Client: The target is the TerB family tellurite resistance protein from Runella sp. SP2.

Target sequence: MFNGCIEVRWGESLLALSFYNKTNMRMSPYIFSGLGSAAYALIKADGQERSLDSLSARYILLEQKPHGIQAINTFLLREHHNSTTEEAYHFAMDCFRKHRGKLTPEVKSKLLTVMEQIMEADNRISPREINFMEKFKDDLEKF

Starting minibinder: SRERRMLRKIARFYANLLAEVSDFISDDDRELVERLLSKEEPSVEDLEAVFNILLAGARKQERAEQ

A model of the two together, with the target as the first chain:
């Protein structure tokens, strides 16, 4: 049980807040679209497709606030089109570049943390995933 | 066993999400989700089916609130 008492309006608040951002400190849903595409690229880069890897990524992305569903939508679009790692990675970097003014150190740290969670979801980390994450971190720091 | 623990975490998250989107999914779909989530050990396939239903409900809820 993931603590059913985390929040009185948890489920409704989660969904509404994930897709509705009217505060002065709004985060761009475009950054979350980039995150979803980057997550797909990470899974694809491993060279193995397992049902649990995709399921874990979907769960982790959906939990992200405020725009987890935007990340999910992009991830699923990439799966539907069977995009290459390079296509998905380039899309993610374009999203980050276009919104670089919103890539505070905190946002960059969150992106890295989420991607690391996805990589570590089944406690099996491949050299290709390590390579990917090193490149991702380096490229993200250029913004 | 670690995979089993991850699947249980996912199932618990989906059970909580079901309560929040139940007005935006059909009675038949809600009953299916409840049946799949009540299994002692839901399979990967079970959780994928649940996810797709809950996501569709969440999208309907978002559209209705716009």
């Amino acid at each position: 049980m993931f603590n059913g008492c985390i929040e009185v309006r948890w489920g409704e608040s989660l969904l509404a807040l994930s897709f509705y951002n009217k505060t002065n400190m709004r985060m761009s849903p475009y950054i979350f679209s980039g995150l979803g595409s980057a997550a797909y690229a990470l899974i694809k880069a491993d060279g193995q497709e397992r049902s649990l890897d995709s399921l874990s990524a979907r769960y982790i992305l959906l939990e992200q606030k405020p725009h987890g569903i935007q990340a999910i939508n992009t991830f699923l679009l990439r799966e539907h089109h069977n995009s290459t790692t390079e296509e998905a990675y380039h899309f993610a970097m374009d999203c980050f570049r276009k919104h670089r003014g919103k890539l505070t150190p905190e946002v960059k740290s969150k992106l890295l943390t989420v991607m690391e969670q996805i990589m570590e979801a089944d406690n099996r980390i491949s050299p290709r995933e390590i390579n990917f994450m090193e490149k991702f971190k380096d490229d993200l720091e250029k913004f | 066993s670690r995979e089993r623990r991850m699947l249980r975490k996912i199932a618990r998250f989906y059970a909580n999400l079901l309560a929040e989107v139940s007005d935006f999914i059909s009675d038949d779909d809600r009953e299916l989700v409840e049946r799949l989530l009540s299994k002692e050990e839901p399979s990967v396939e079970d959780l994928e089916a649940v996810f797709n239903i809950l996501l569709a409900g969440a999208r309907k809820q978002e559209r209705a609130e716009q």

Consultant: Every structure and binding effect discussed here is computed rather than measured.

Client: Does D28G bring a gain, a loss or no change?

Consultant: Essentially no predicted change. Neither Asp28 nor Gly28 in binder helix 2 yields a reliably placed complex, so there are no contacts to compare. The starting design remains the template, on which each candidate is built.

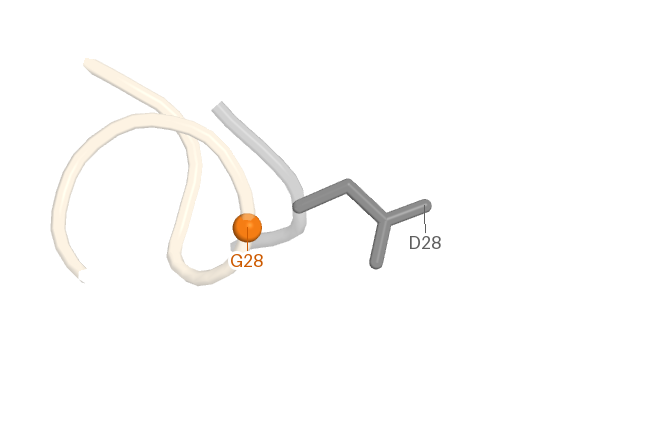
D28G, with no target residue near enough to draw; close-ups show old side chains gray, new ones orange and target residues blue. Each close-up shows one of several predicted models, with close polar atoms joined by dashes; only those that persist from model to model count as bonds in the text.

Client: How does M6L affect the thermodynamic favourability of binding?

Consultant: It is predicted to stay about level. Exchanging flexible methionine for branched leucine in helix 1 leaves the binder's placement uncertain, and the template stays.

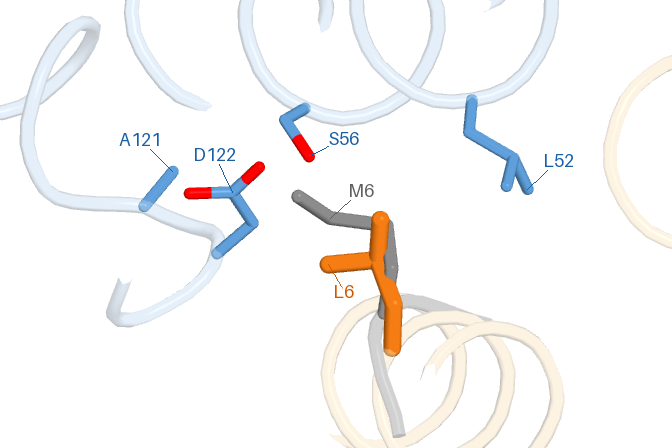
M6L near target Leu52, Ser56, Ala121 and Asp122, with the old binder superimposed on the new pose.

Client: Is E3D tolerated without loss of affinity?

Consultant: Yes, and predicted affinity even improves. The binder now has a credible pose, with Asp3 in helix 1 forming a salt bridge to target Arg50 and resting against target Leu52. Aspartate keeps the charge on a shorter side chain, which may position it better. This becomes the template.

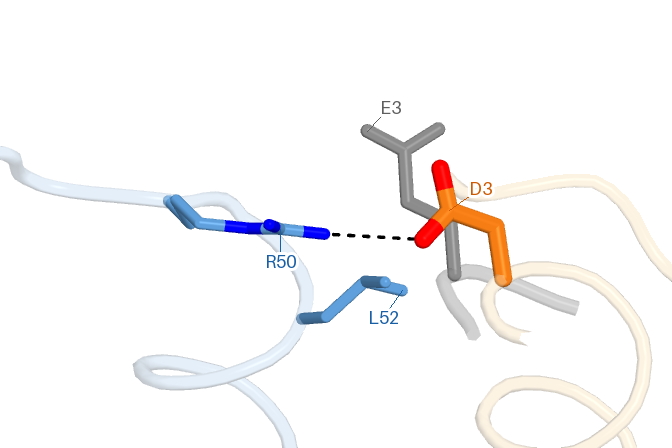
E3D near target Arg50 and Leu52, with the old binder superimposed on the new pose.

Client: With Asp3 in place, is complex formation favoured or disfavoured by M6L?

Consultant: Disfavoured, in the prediction. Binder Met6 lies against target Leu52 and Asp122, and with leucine the pose becomes uncertain. An unbranched chain may fit there better, a preference perhaps hidden earlier when there was no settled interface to lose. Met6 stays.

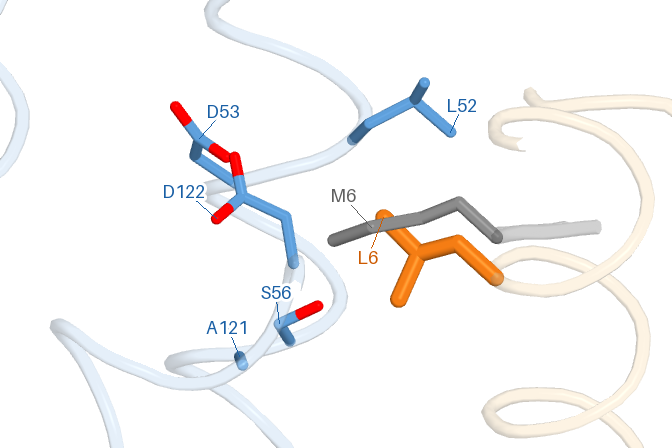
M6L near target Leu52, Asp53, Ser56, Ala121 and Asp122.

Client: Gain, loss or no change from I10A?

Consultant: A predicted loss. Ile10 in binder helix 1 nestles against target Leu52 and Leu55. Alanine is probably too small to cover these hydrophobic side chains, and no dependable pose remains.

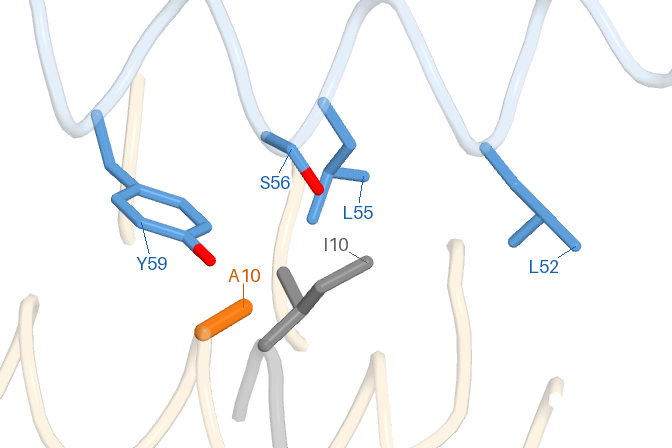
I10A near target Leu52, Leu55, Ser56 and Tyr59.

Client: What does E62I do to the favourability of binding?

Consultant: It goes down in the model. Glu62 in binder helix 3 touches target Ile69. Isoleucine might seem a natural partner, yet the binder loses its clear placement. That contact alone doesn't explain why.

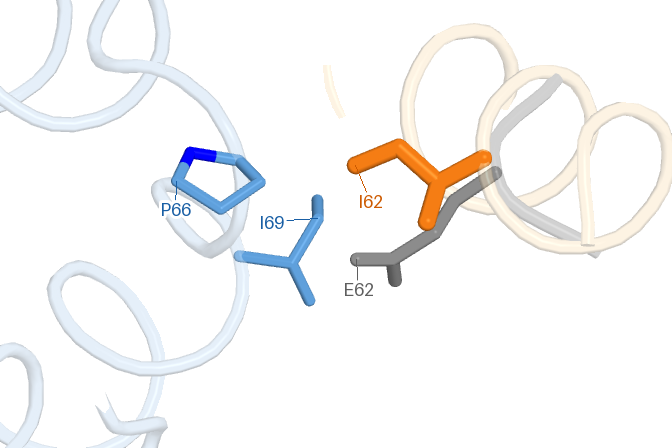
E62I near target Pro66 and Ile69, with the candidate overlaid on the template's pose.

Client: Can the binder take I10V without losing affinity?

Consultant: No, affinity is predicted to fall. Valine retains isoleucine's branching, but the pose that puts binder Ile10 against target Leu52 and Leu55 becomes unreliable. Together with alanine, this suggests the site needs isoleucine's full reach.

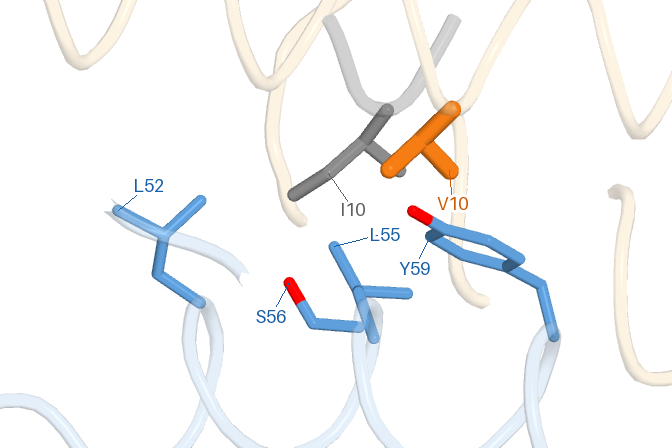
I10V near target Leu52, Leu55, Ser56 and Tyr59.

Client: Does R2Q favour or disfavour the complex?

Consultant: It is predicted to disfavour it. Arg2 in binder helix 1 hydrogen-bonds to the backbone of target Asp122, though it also sits near the like-charged target Arg124. Glutamine removes that charge but leaves no convincing pose. Arginine's reach and hydrogen bonding seem to outweigh any repulsion.

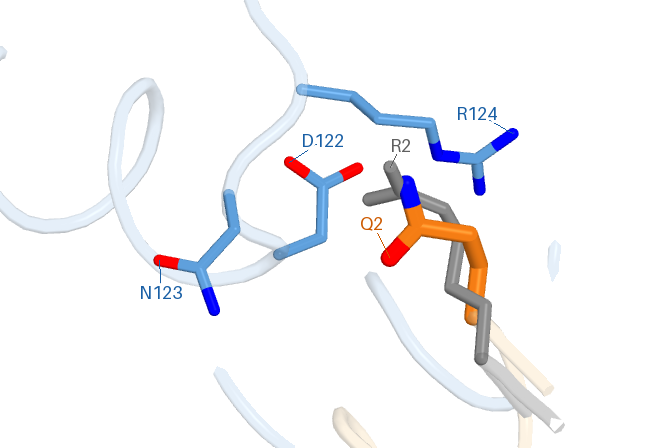
R2Q near target Asp122, Asn123 and Arg124, with the candidate overlaid on the template's pose.

Client: Is F51W a gain, a loss or neither?

Consultant: A computed loss. Phe51 in binder helix 3 fits against target Arg58, Leu62 and Ile72. With tryptophan the docking is uncertain, possibly because its larger ring crowds these neighbours.

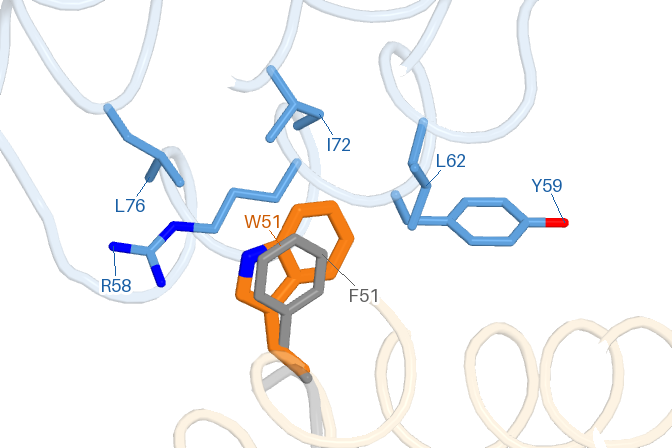
F51W near target Arg58, Tyr59, Leu62, Ile72 and Leu76, with the candidate overlaid on the template's pose.

Client: How does the favourability of binding respond to L55D?

Consultant: It drops sharply in the prediction. The binder's Leu55, in helix 3, makes hydrophobic contact with target Ile72, and aspartate leaves no trustworthy pose. Burying a charge against a nonpolar surface is probably costly. The template still carries only E3D.

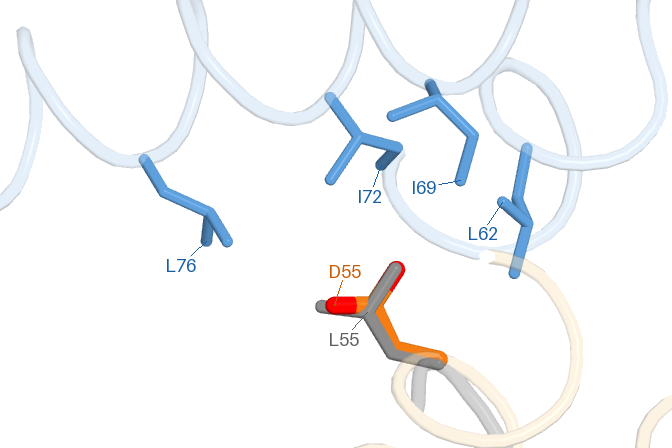
L55D near target Leu62, Ile69, Ile72 and Leu76, with the candidate overlaid on the template's pose.

Client: Is affinity preserved with Y14F?

Consultant: Yes, and it is predicted to rise. Tyr14 in binder helix 1 hydrogen-bonds to the backbone of target Leu55 and leans on target Tyr59. Phe14 gives up the hydrogen bond and packs against both residues. The hydroxyl may not repay the cost of shedding its water here. Y14F joins E3D in the template.

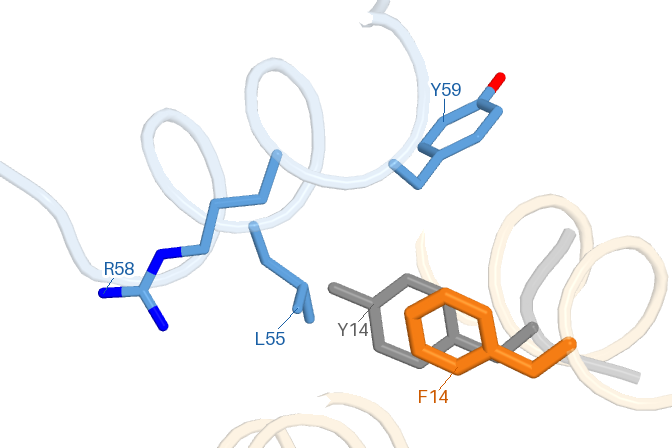
Y14F near target Leu55, Arg58 and Tyr59.

Client: Is complex formation helped or hindered by E20K?

Consultant: Neither, by the prediction. Glu20 in binder helix 1 only grazes target Lys65, and Lys20 makes no lasting contact. Binder Phe51 also loses touch with target Leu62, without evident cost. Position 20 seems too peripheral for its charge to matter much, and the template is unchanged.

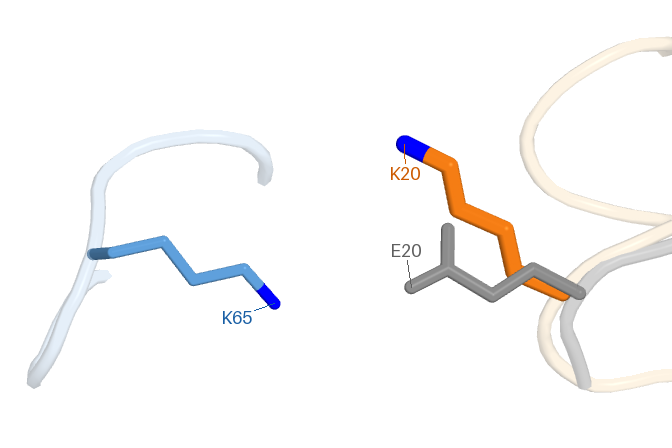
E20K near target Lys65.

Client: Gain, loss or no change with L7H?

Consultant: A loss is predicted. Both Leu7 and His7 in binder helix 1 contact target Leu52, but binder Met6 loses its contact with target Ala121. The flat, more polar ring may suit leucine poorly and shift the neighbouring packing. Leu7 stays.

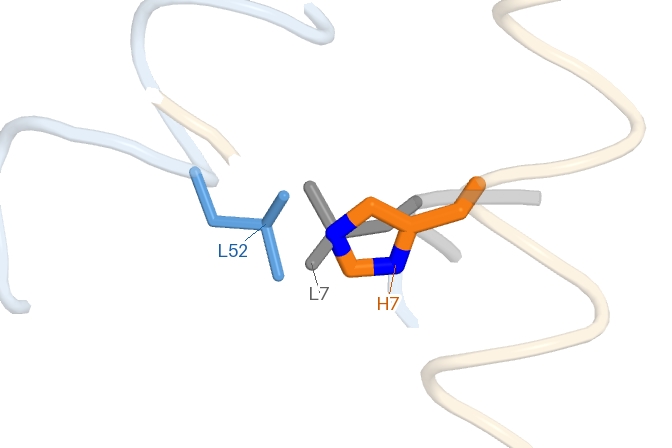
L7H near target Leu52.

Client: Does R59I make binding more or less favourable?

Consultant: Predicted binding is about the same. Arg59 in binder helix 3 lies along target Ile69 and hydrogen-bonds to target Asn73. Isoleucine keeps only the packing, so the hydrogen bond appears dispensable. With no clear gain, the template keeps arginine.

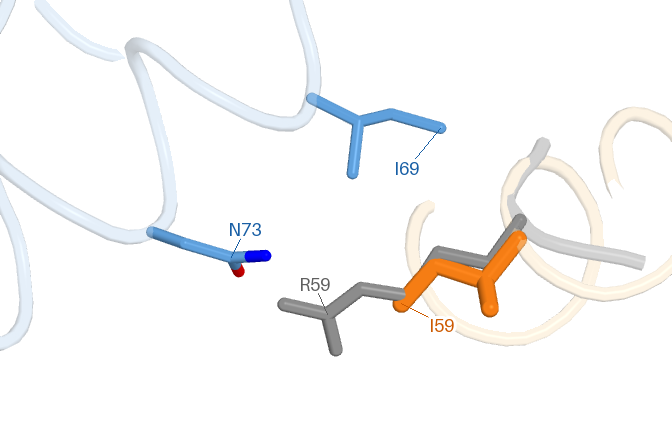
R59I near target Ile69 and Asn73.

Client: Is N52D tolerated, as far as affinity goes?

Consultant: Yes, and predicted affinity improves greatly. Neither Asn52 nor Asp52 in binder helix 3 touches the target consistently. The new contacts lie elsewhere: binder Arg2 hydrogen-bonds to the backbone of target Glu120, and binder Met6 meets target Ser56 and Tyr59. The effect looks indirect, and the contacts don't reveal how the added charge brings it about. N52D enters the template.

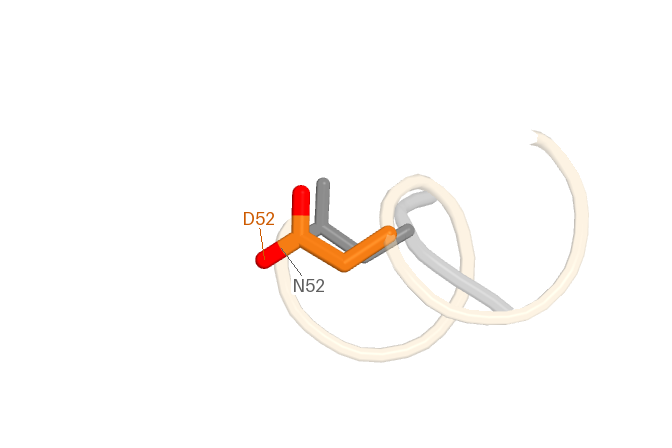
N52D, with no target residue near enough to draw.

Client: On this template, is the complex favoured or disfavoured by D3E?

Consultant: Disfavoured, as modelled. Binder Glu3 still touches target Leu52, but the salt bridge that Asp3 makes to target Arg50 is gone. As with the earlier replacement at this position, side-chain length appears to matter as well as charge. Asp3 stays.

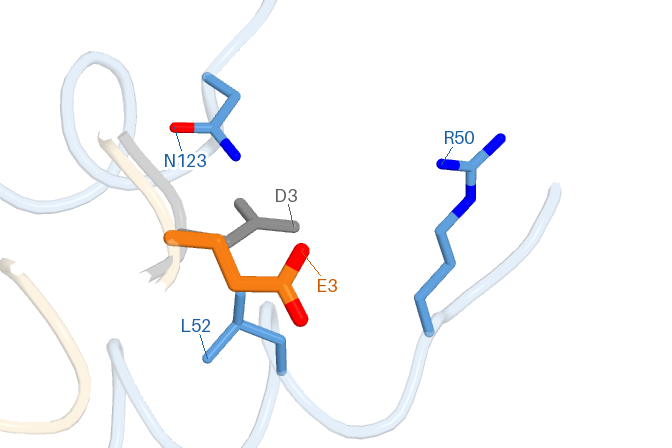
D3E near target Arg50, Leu52 and Asn123.

Client: Which design is best overall?

Consultant: The one with E3D+Y14F+N52D. Its predicted binding is far better than the starting design's, and its interface is modelled with confidence.

Final sequence: SRDRRMLRKIARFFANLLAEVSDFISDDDRELVERLLSKEEPSVEDLEAVFDILLAGARKQERAEQ

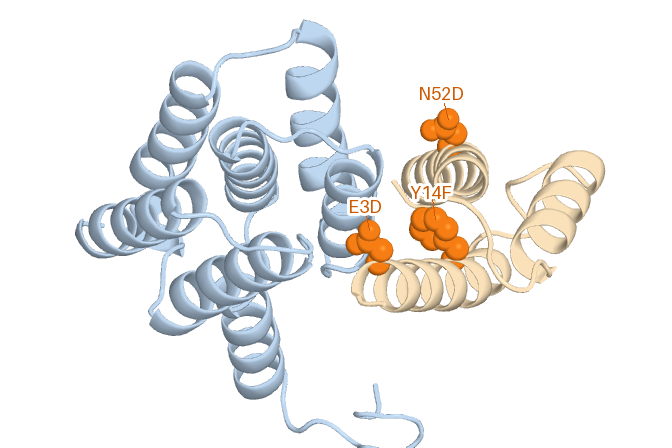
The whole final complex, with the target pale blue, the binder pale orange and side chains that differ from the start as orange spheres.

Client: What does this target want from a binder?

Consultant: The predictions favour a largely hydrophobic face on helices 1 and 3, with polar anchors near the binder's N-terminus. Those anchors are a short acid, Asp3, for target Arg50, and a long hydrogen-bond donor, Arg2, for the backbone of target Glu120 and Asp122.

Along binder helix 1, they favour flexible Met6 against target Ser56, Tyr59 and Ala121, Leu7 against target Leu52, and full-sized Ile10 against target Leu55 and Tyr59. Phenylalanine is preferred to tyrosine at 14, though it is not among the final model's clear contacts.

On binder helix 3, they favour Phe51 against target Arg58, Leu62 and Ile72, nonpolar Leu55 against target Ile72, Glu62 beside target Ile69, and Asp52 away from direct contact. Binder Phe13, Val44 and Leu47 add hydrophobic packing, but no replacement tests them. Binder positions 20 and 59 look more forgiving.

The predictions argue against shortening the binder's Arg2 or Ile10, lengthening Asp3, enlarging Phe51, or placing leucine at 6, histidine at 7 or isoleucine at 62. Above all, they disfavour an acid at binder position 55, facing the target's hydrophobic surface.